A minibinder against Gll0258 from Gloeobacter

The starting design is a 65-residue minibinder that rests its second and third helices against the Gloeobacter protein Gll0258. Everything said here about binding, structures and outcomes alike, comes from computed predictions rather than measurement.

Target sequence: MEAPLQTTEPIDRQPDSITLPTLIESYVDTFNRHDLTALGKLFHPQATLVAPINVQVKGREAIVDYVAFKAKGMSIEVENIAVEADTVILGGRVRCPAFRVRAHWHFRIIQGSIARLHLRLVASMQELLPLKDAGYGE

Starting design: SPEEDRRKAIEINRELTEALKKAKTKKEKMEIIKEKLSEFEKYGKDQAAIEDFGNTVFGYYFLGQ

Residues belong to the binder unless marked as the target's. On helix 2, L37, F40 and E41 lie along a helical stretch bearing target M125, L128, L129 and K132. On helix 3, F58 meets the target's strand residues F99, V101 and L121, while F62 and L63 extend the nonpolar surface.

The first mutant carries E51→H, replacing a helix 3 glutamate that forms a salt bridge with target R120 and rests on target V122. It outperforms the starting design in silico and becomes the incumbent. Histidine keeps the valine contact, and L37 gains target L131. The salt bridge appears dispensable, perhaps because an exposed ion pair gains little over solvation.

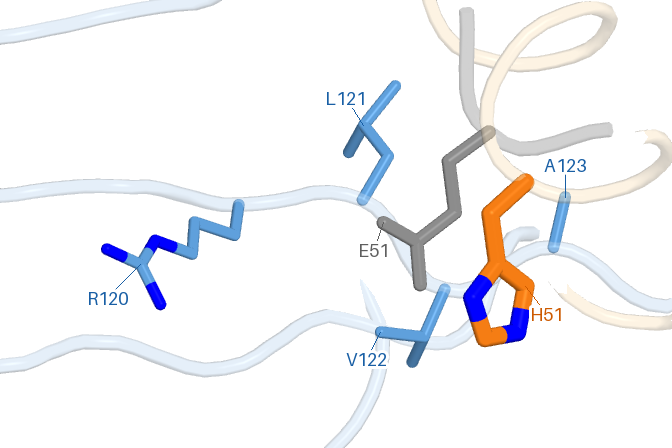
E51→H beside target R120, L121, V122 and A123, with the old side chain gray, the new one orange and target residues blue. Dashes in these pictures mark polar contacts in a single prediction; the text goes by what most predictions agree on, which may be fewer bonds.

The next combines K45→E, in a loop without steady target contact, with G59→A, where helix 3 grazes target I53. It is far superior by the score, and both substitutions are kept. A59 brushes target P52 and I53, while M30, I33 and F53 gain target A134, L131 and L128, respectively, and some other contacts lapse. Alanine may steady the helix, although its effect cannot be separated from the charge reversal.

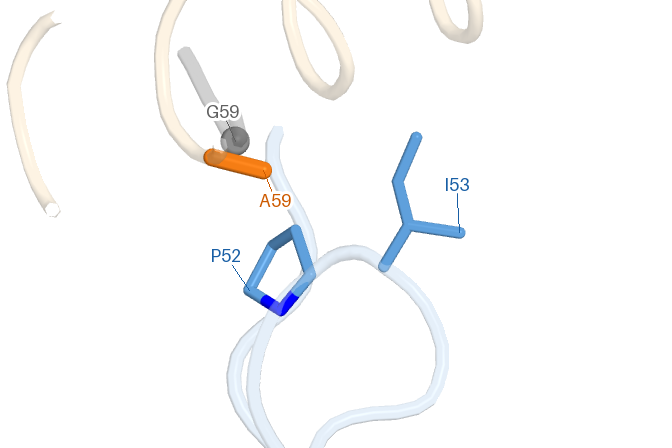
G59→A beside target P52 and I53.

K26→H and K27→L on helix 2 accompany Y61→A on helix 3. Of the old residues, only K27 has a steady partner, target Y136. The mutant greatly underperforms the incumbent in silico. H26 and L27 both meet that tyrosine, but M30 and K34 stop packing against target A134, and I33 against target L131, suggesting a poor trade along helix 2.

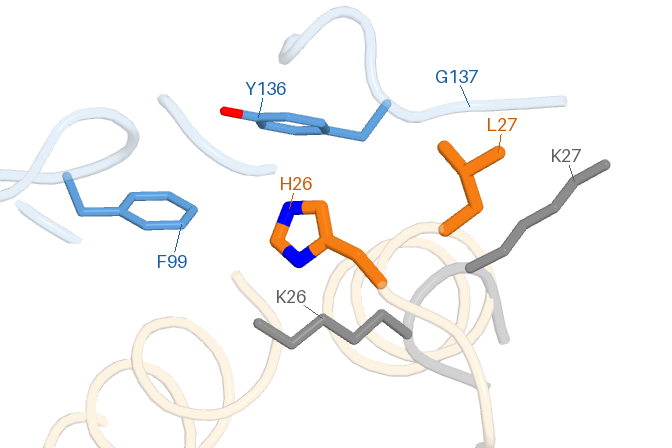
K26→H and K27→L with target F99, Y136 and G137.

I33→Y alters a helix 2 residue lying against target L131, and G44→A a loop residue skimming target M125. By the score the pair is far inferior, and no reliable binding pose emerges. Tyrosine may be too bulky here, but neither change is isolated.

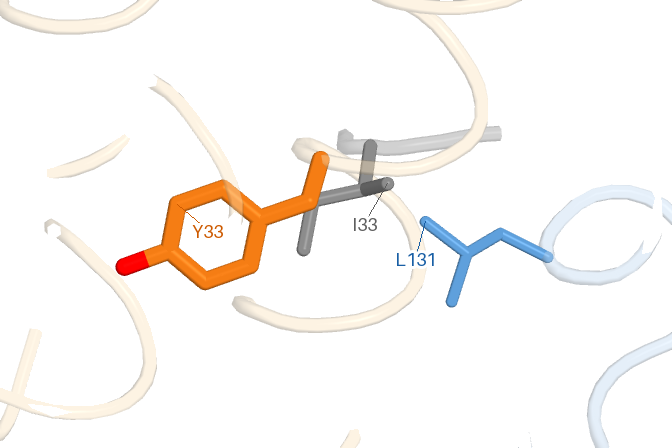
I33→Y near target L131, superimposed on the earlier design's pose.

K26→E, at a position with no steady partner, joins F53→L and L63→S on helix 3. F53 contacts target L128, and L63 target K70 and M74. This mutant underperforms heavily in silico and cannot be placed with confidence. Loss of nonpolar surface is a plausible cause.

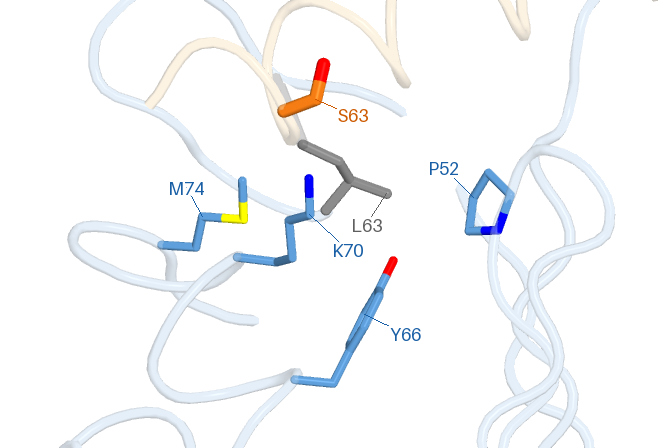
L63→S among target P52, Y66, K70 and M74.

K27→I, H51→M and A59→I come together. In the incumbent, K27 lies on target Y136, H51 hydrogen-bonds to target R120, and A59 brushes target P52 and I53. The result is much inferior by the score. I59 packs more closely, but M51 only grazes the arginine, N55 loses its hydrogen bond to the backbone of target L121, and F58 leaves target L119. The extra packing apparently fails to repay these losses.

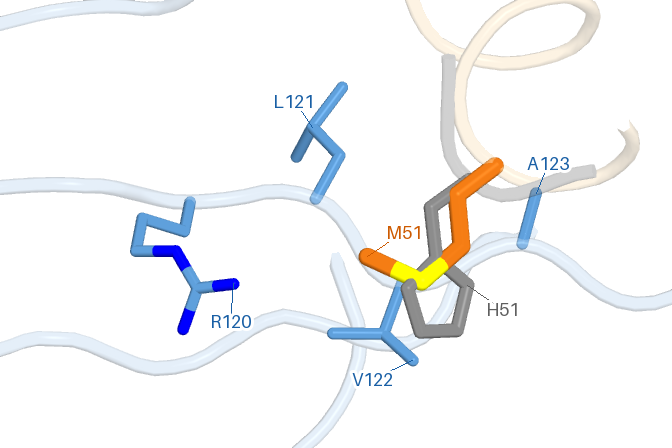
H51→M beside target R120, L121, V122 and A123.

L63→D alone replaces the leucine resting on target K70 and M74. It underperforms by a wide margin in silico, leaving no dependable pose. Although a lysine might seem to invite an acid, this site probably needs hydrocarbon against the methionine and the lysine's aliphatic stem.

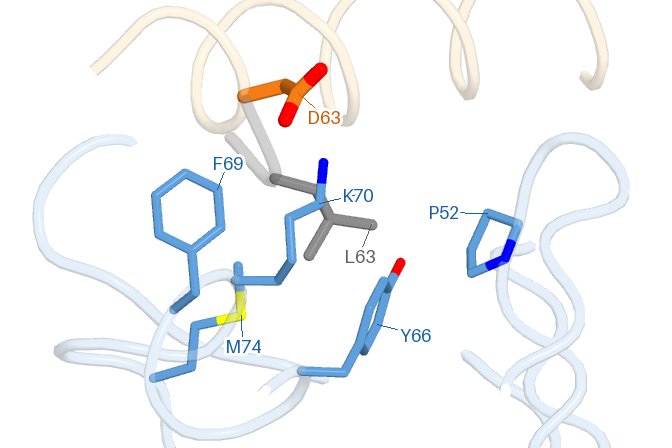
L63→D among target P52, Y66, F69, K70 and M74.

K27→W and V57→W enlarge residues touching target Y136 and F99, respectively, while F58→V shrinks one nestled among target P52, M74, V94, F99, L119 and L121. The score places the mutant far below the incumbent. W57 adds target L128 and L131, but V58 retains only target F99 and L121. An underfilled hydrophobic pocket is a likely explanation.

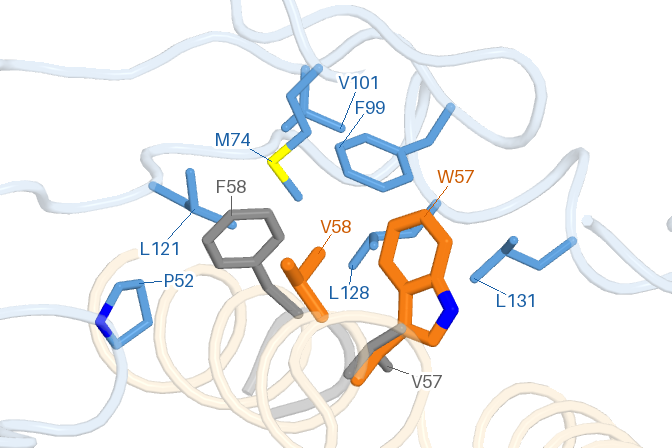
F58→V and V57→W with target P52, M74, F99, L121, L128 and L131.

Another mutant carries L37→A, A59→F and F62→Y. L37 lies against target L128, L129 and K132, A59 near target P52 and I53, and F62 against target C96 and F99. In silico it underperforms severely, and its placement is uncertain. A cavity at 37, crowding at 59 or a buried hydroxyl at 62 could each contribute.

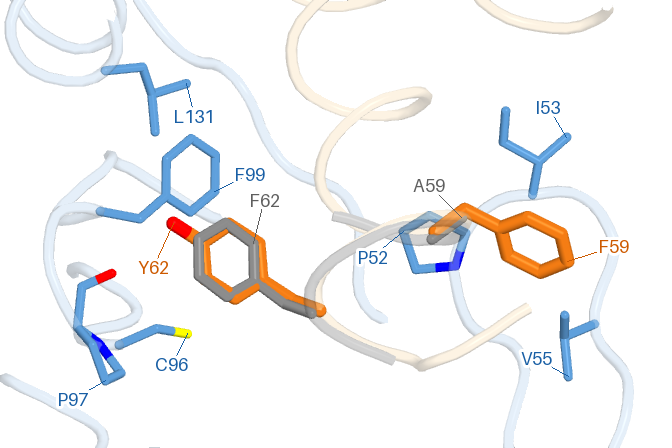
F62→Y and A59→F near target P52, I53, C96 and F99, overlaid on the earlier design's pose.

L63→R changes only the leucine beside target K70 and M74. It is far inferior by the score and yields no trustworthy pose. Repulsion from the lysine is possible, but since aspartate also fares badly, lost hydrophobic packing is the simpler inference.

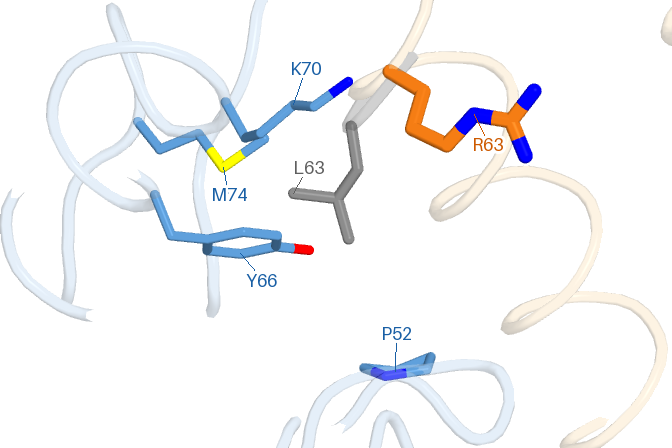
L63→R near target P52, Y66, K70 and M74, set onto the earlier design's pose.

I33→V shortens the side chain touching target L131, and Y61→T replaces a tyrosine without a steady partner. Together they underperform greatly in silico. V33 now scarcely reaches the leucine, and packing against target A134 and by F53 against target L128 lapses. Isoleucine's extra carbon may help seat helix 2, though Y61 could matter indirectly.

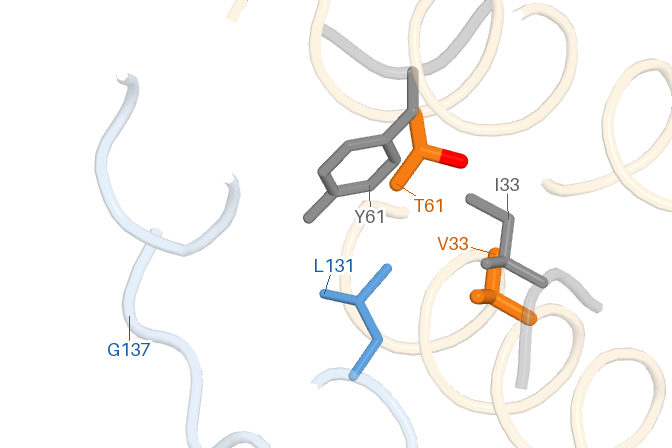
I33→V and Y61→T with target L131 and G137.

K26→H is paired with S38→N on helix 2, where the lysine has no steady contact and the serine skims target K132. The mutant proves much inferior by the score. N38 hydrogen-bonds to target K132, while I33 loses target L131. These small shifts do not readily explain so large a drop.

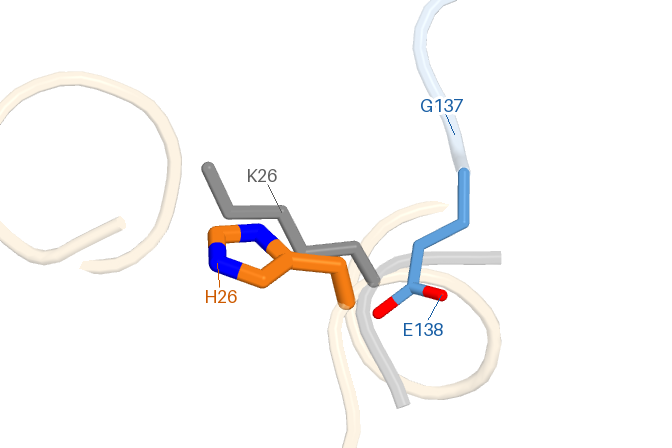
K26→H near target G137 and E138.

E41→S, Y61→W and L63→E follow. E41 touches target L129 and forms a salt bridge with target K132, Y61 has no steady partner, and L63 meets target K70 and M74. The combination underperforms sharply in silico, with no convincing pose. This fits the other polar replacements of L63, though removing the salt bridge may also cost.

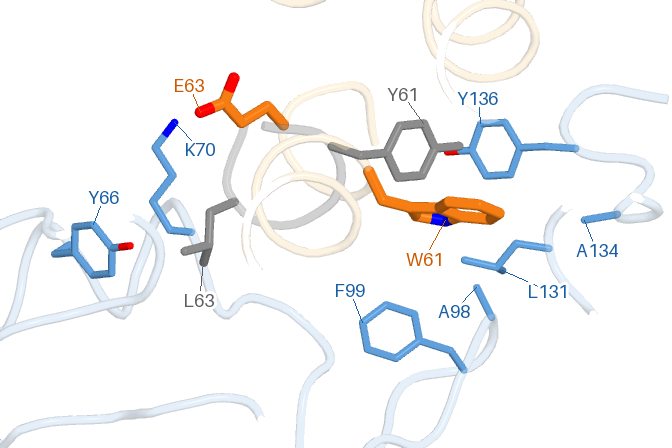
Y61→W and L63→E with target Y66, K70, F99, L131 and Y136.

K34→E and N55→M replace residues that hydrogen-bond to the backbone of target A134 and L121, respectively, while F62→L removes the ring against target C96 and F99. By the score the mutant is far inferior, and its pose is unresolved. Lost hydrogen bonds, reduced packing or both may be responsible.

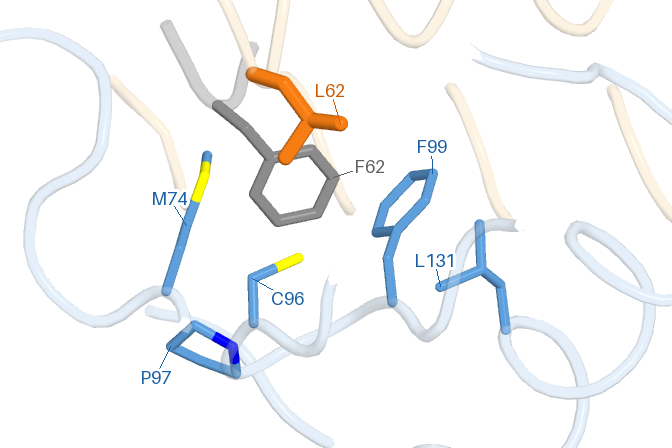
F62→L among target M74, C96, P97, F99 and L131.

G44→Y and T56→I change residues lightly touching target M125 and I53, respectively, and F58→L changes the occupant of the pocket by target F99 and L121. The mutant underperforms heavily in silico and finds no reliable placement. As with valine, a smaller side chain at 58 may leave a void, though bulk at 44 is also suspect.

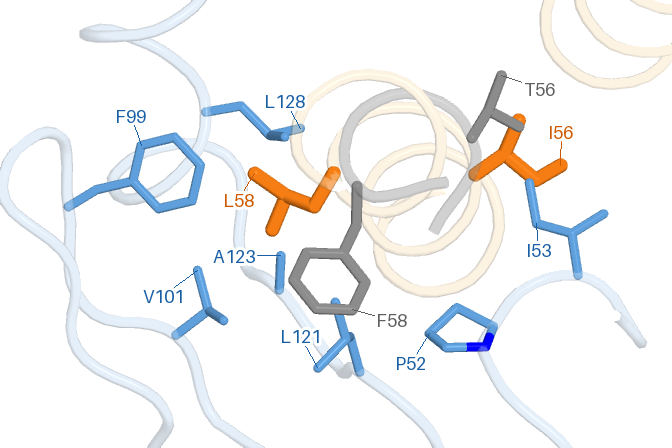
F58→L and T56→I with target P52, I53, F99, V101 and L121.

G44→A and T56→I, at those same light contacts, accompany G64→D, where the backbone of the terminal loop hydrogen-bonds to target K70. This mutant is superior by the score and becomes the incumbent. A44 and E41 now pack against target M125, I56 still only grazes target I53, D64 keeps the backbone bond, and Q65 hydrogen-bonds to target Y66. Better coverage of the methionine and an acid near the lysine may both help. In hindsight, G44→A and T56→I seem less likely to have caused the earlier losses.

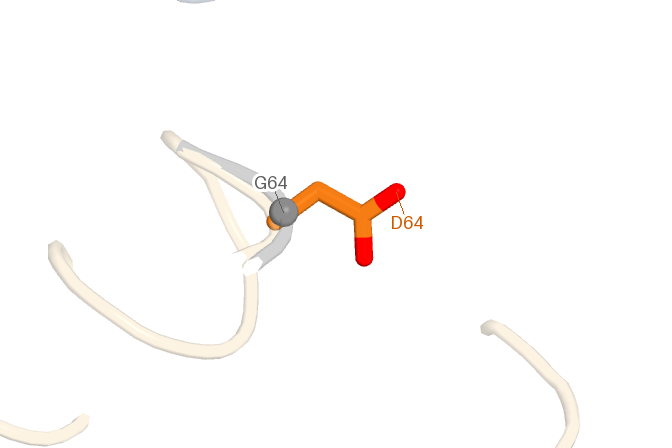
G64→D, with no target residue near enough to be drawn.

E31→S alters a helix 2 residue lacking steady target contact. The mutant is about level with the incumbent in silico and is not adopted. Serine likewise finds no partner, which probably explains the tolerance. I33 loses target L131 here too, so that loss alone need not be costly.

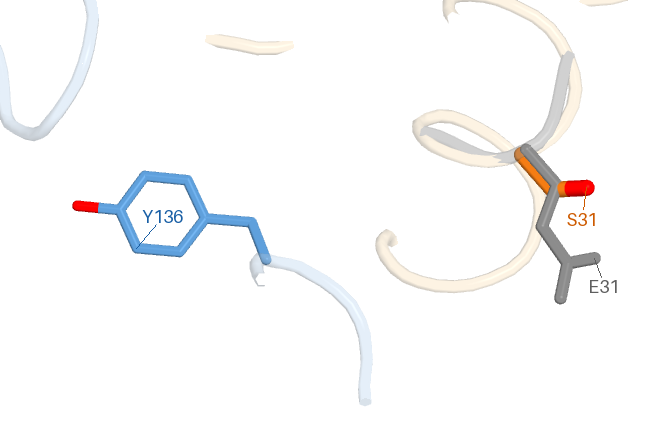
E31→S with target Y136.

The best design overall carries E51→H, K45→E, G59→A, G44→A, T56→I and G64→D. It far outperforms the start in silico, and its interface is predicted with confidence.

Final design: SPEEDRRKAIEINRELTEALKKAKTKKEKMEIIKEKLSEFEKYAEDQAAIHDFGNIVFAYYFLDQ

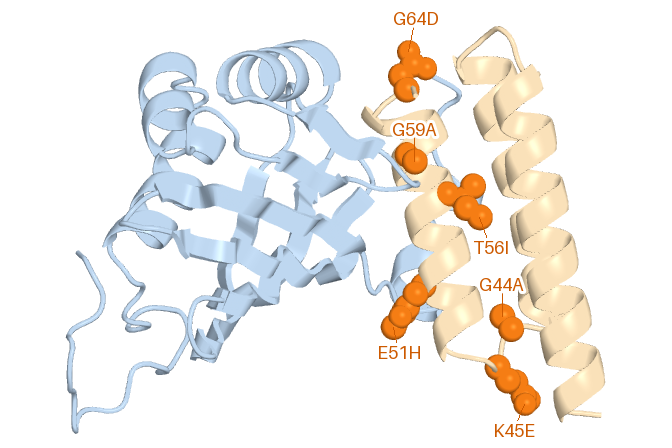
The final complex, with the target pale blue, the binder pale orange and side chains that differ from the start as orange spheres.

The predictions favor a hydrophobic face spanning both helices. On helix 3, that means phenylalanine at 58 in the pocket around target F99 and L121, phenylalanine at 62 against target C96, and leucine at 63 against target K70 and M74. On helix 2, I33, L37 and F40 cover target L131, L128 and M125. Around this core, the favored design has K34 and N55 bonding to the target's backbone, E41 pairing with target K132, histidine at 51 beside target R120, and small alanines at 44 and 59.

The preferences at 51 and 63 are the firmest, since single substitutions support them, whereas the rest depend on combined changes or modelled contacts. The predictions argue most clearly against charge at 63, and more tentatively against shrinking F58, resizing I33, replacing F62 or adding bulk at 44 and 59.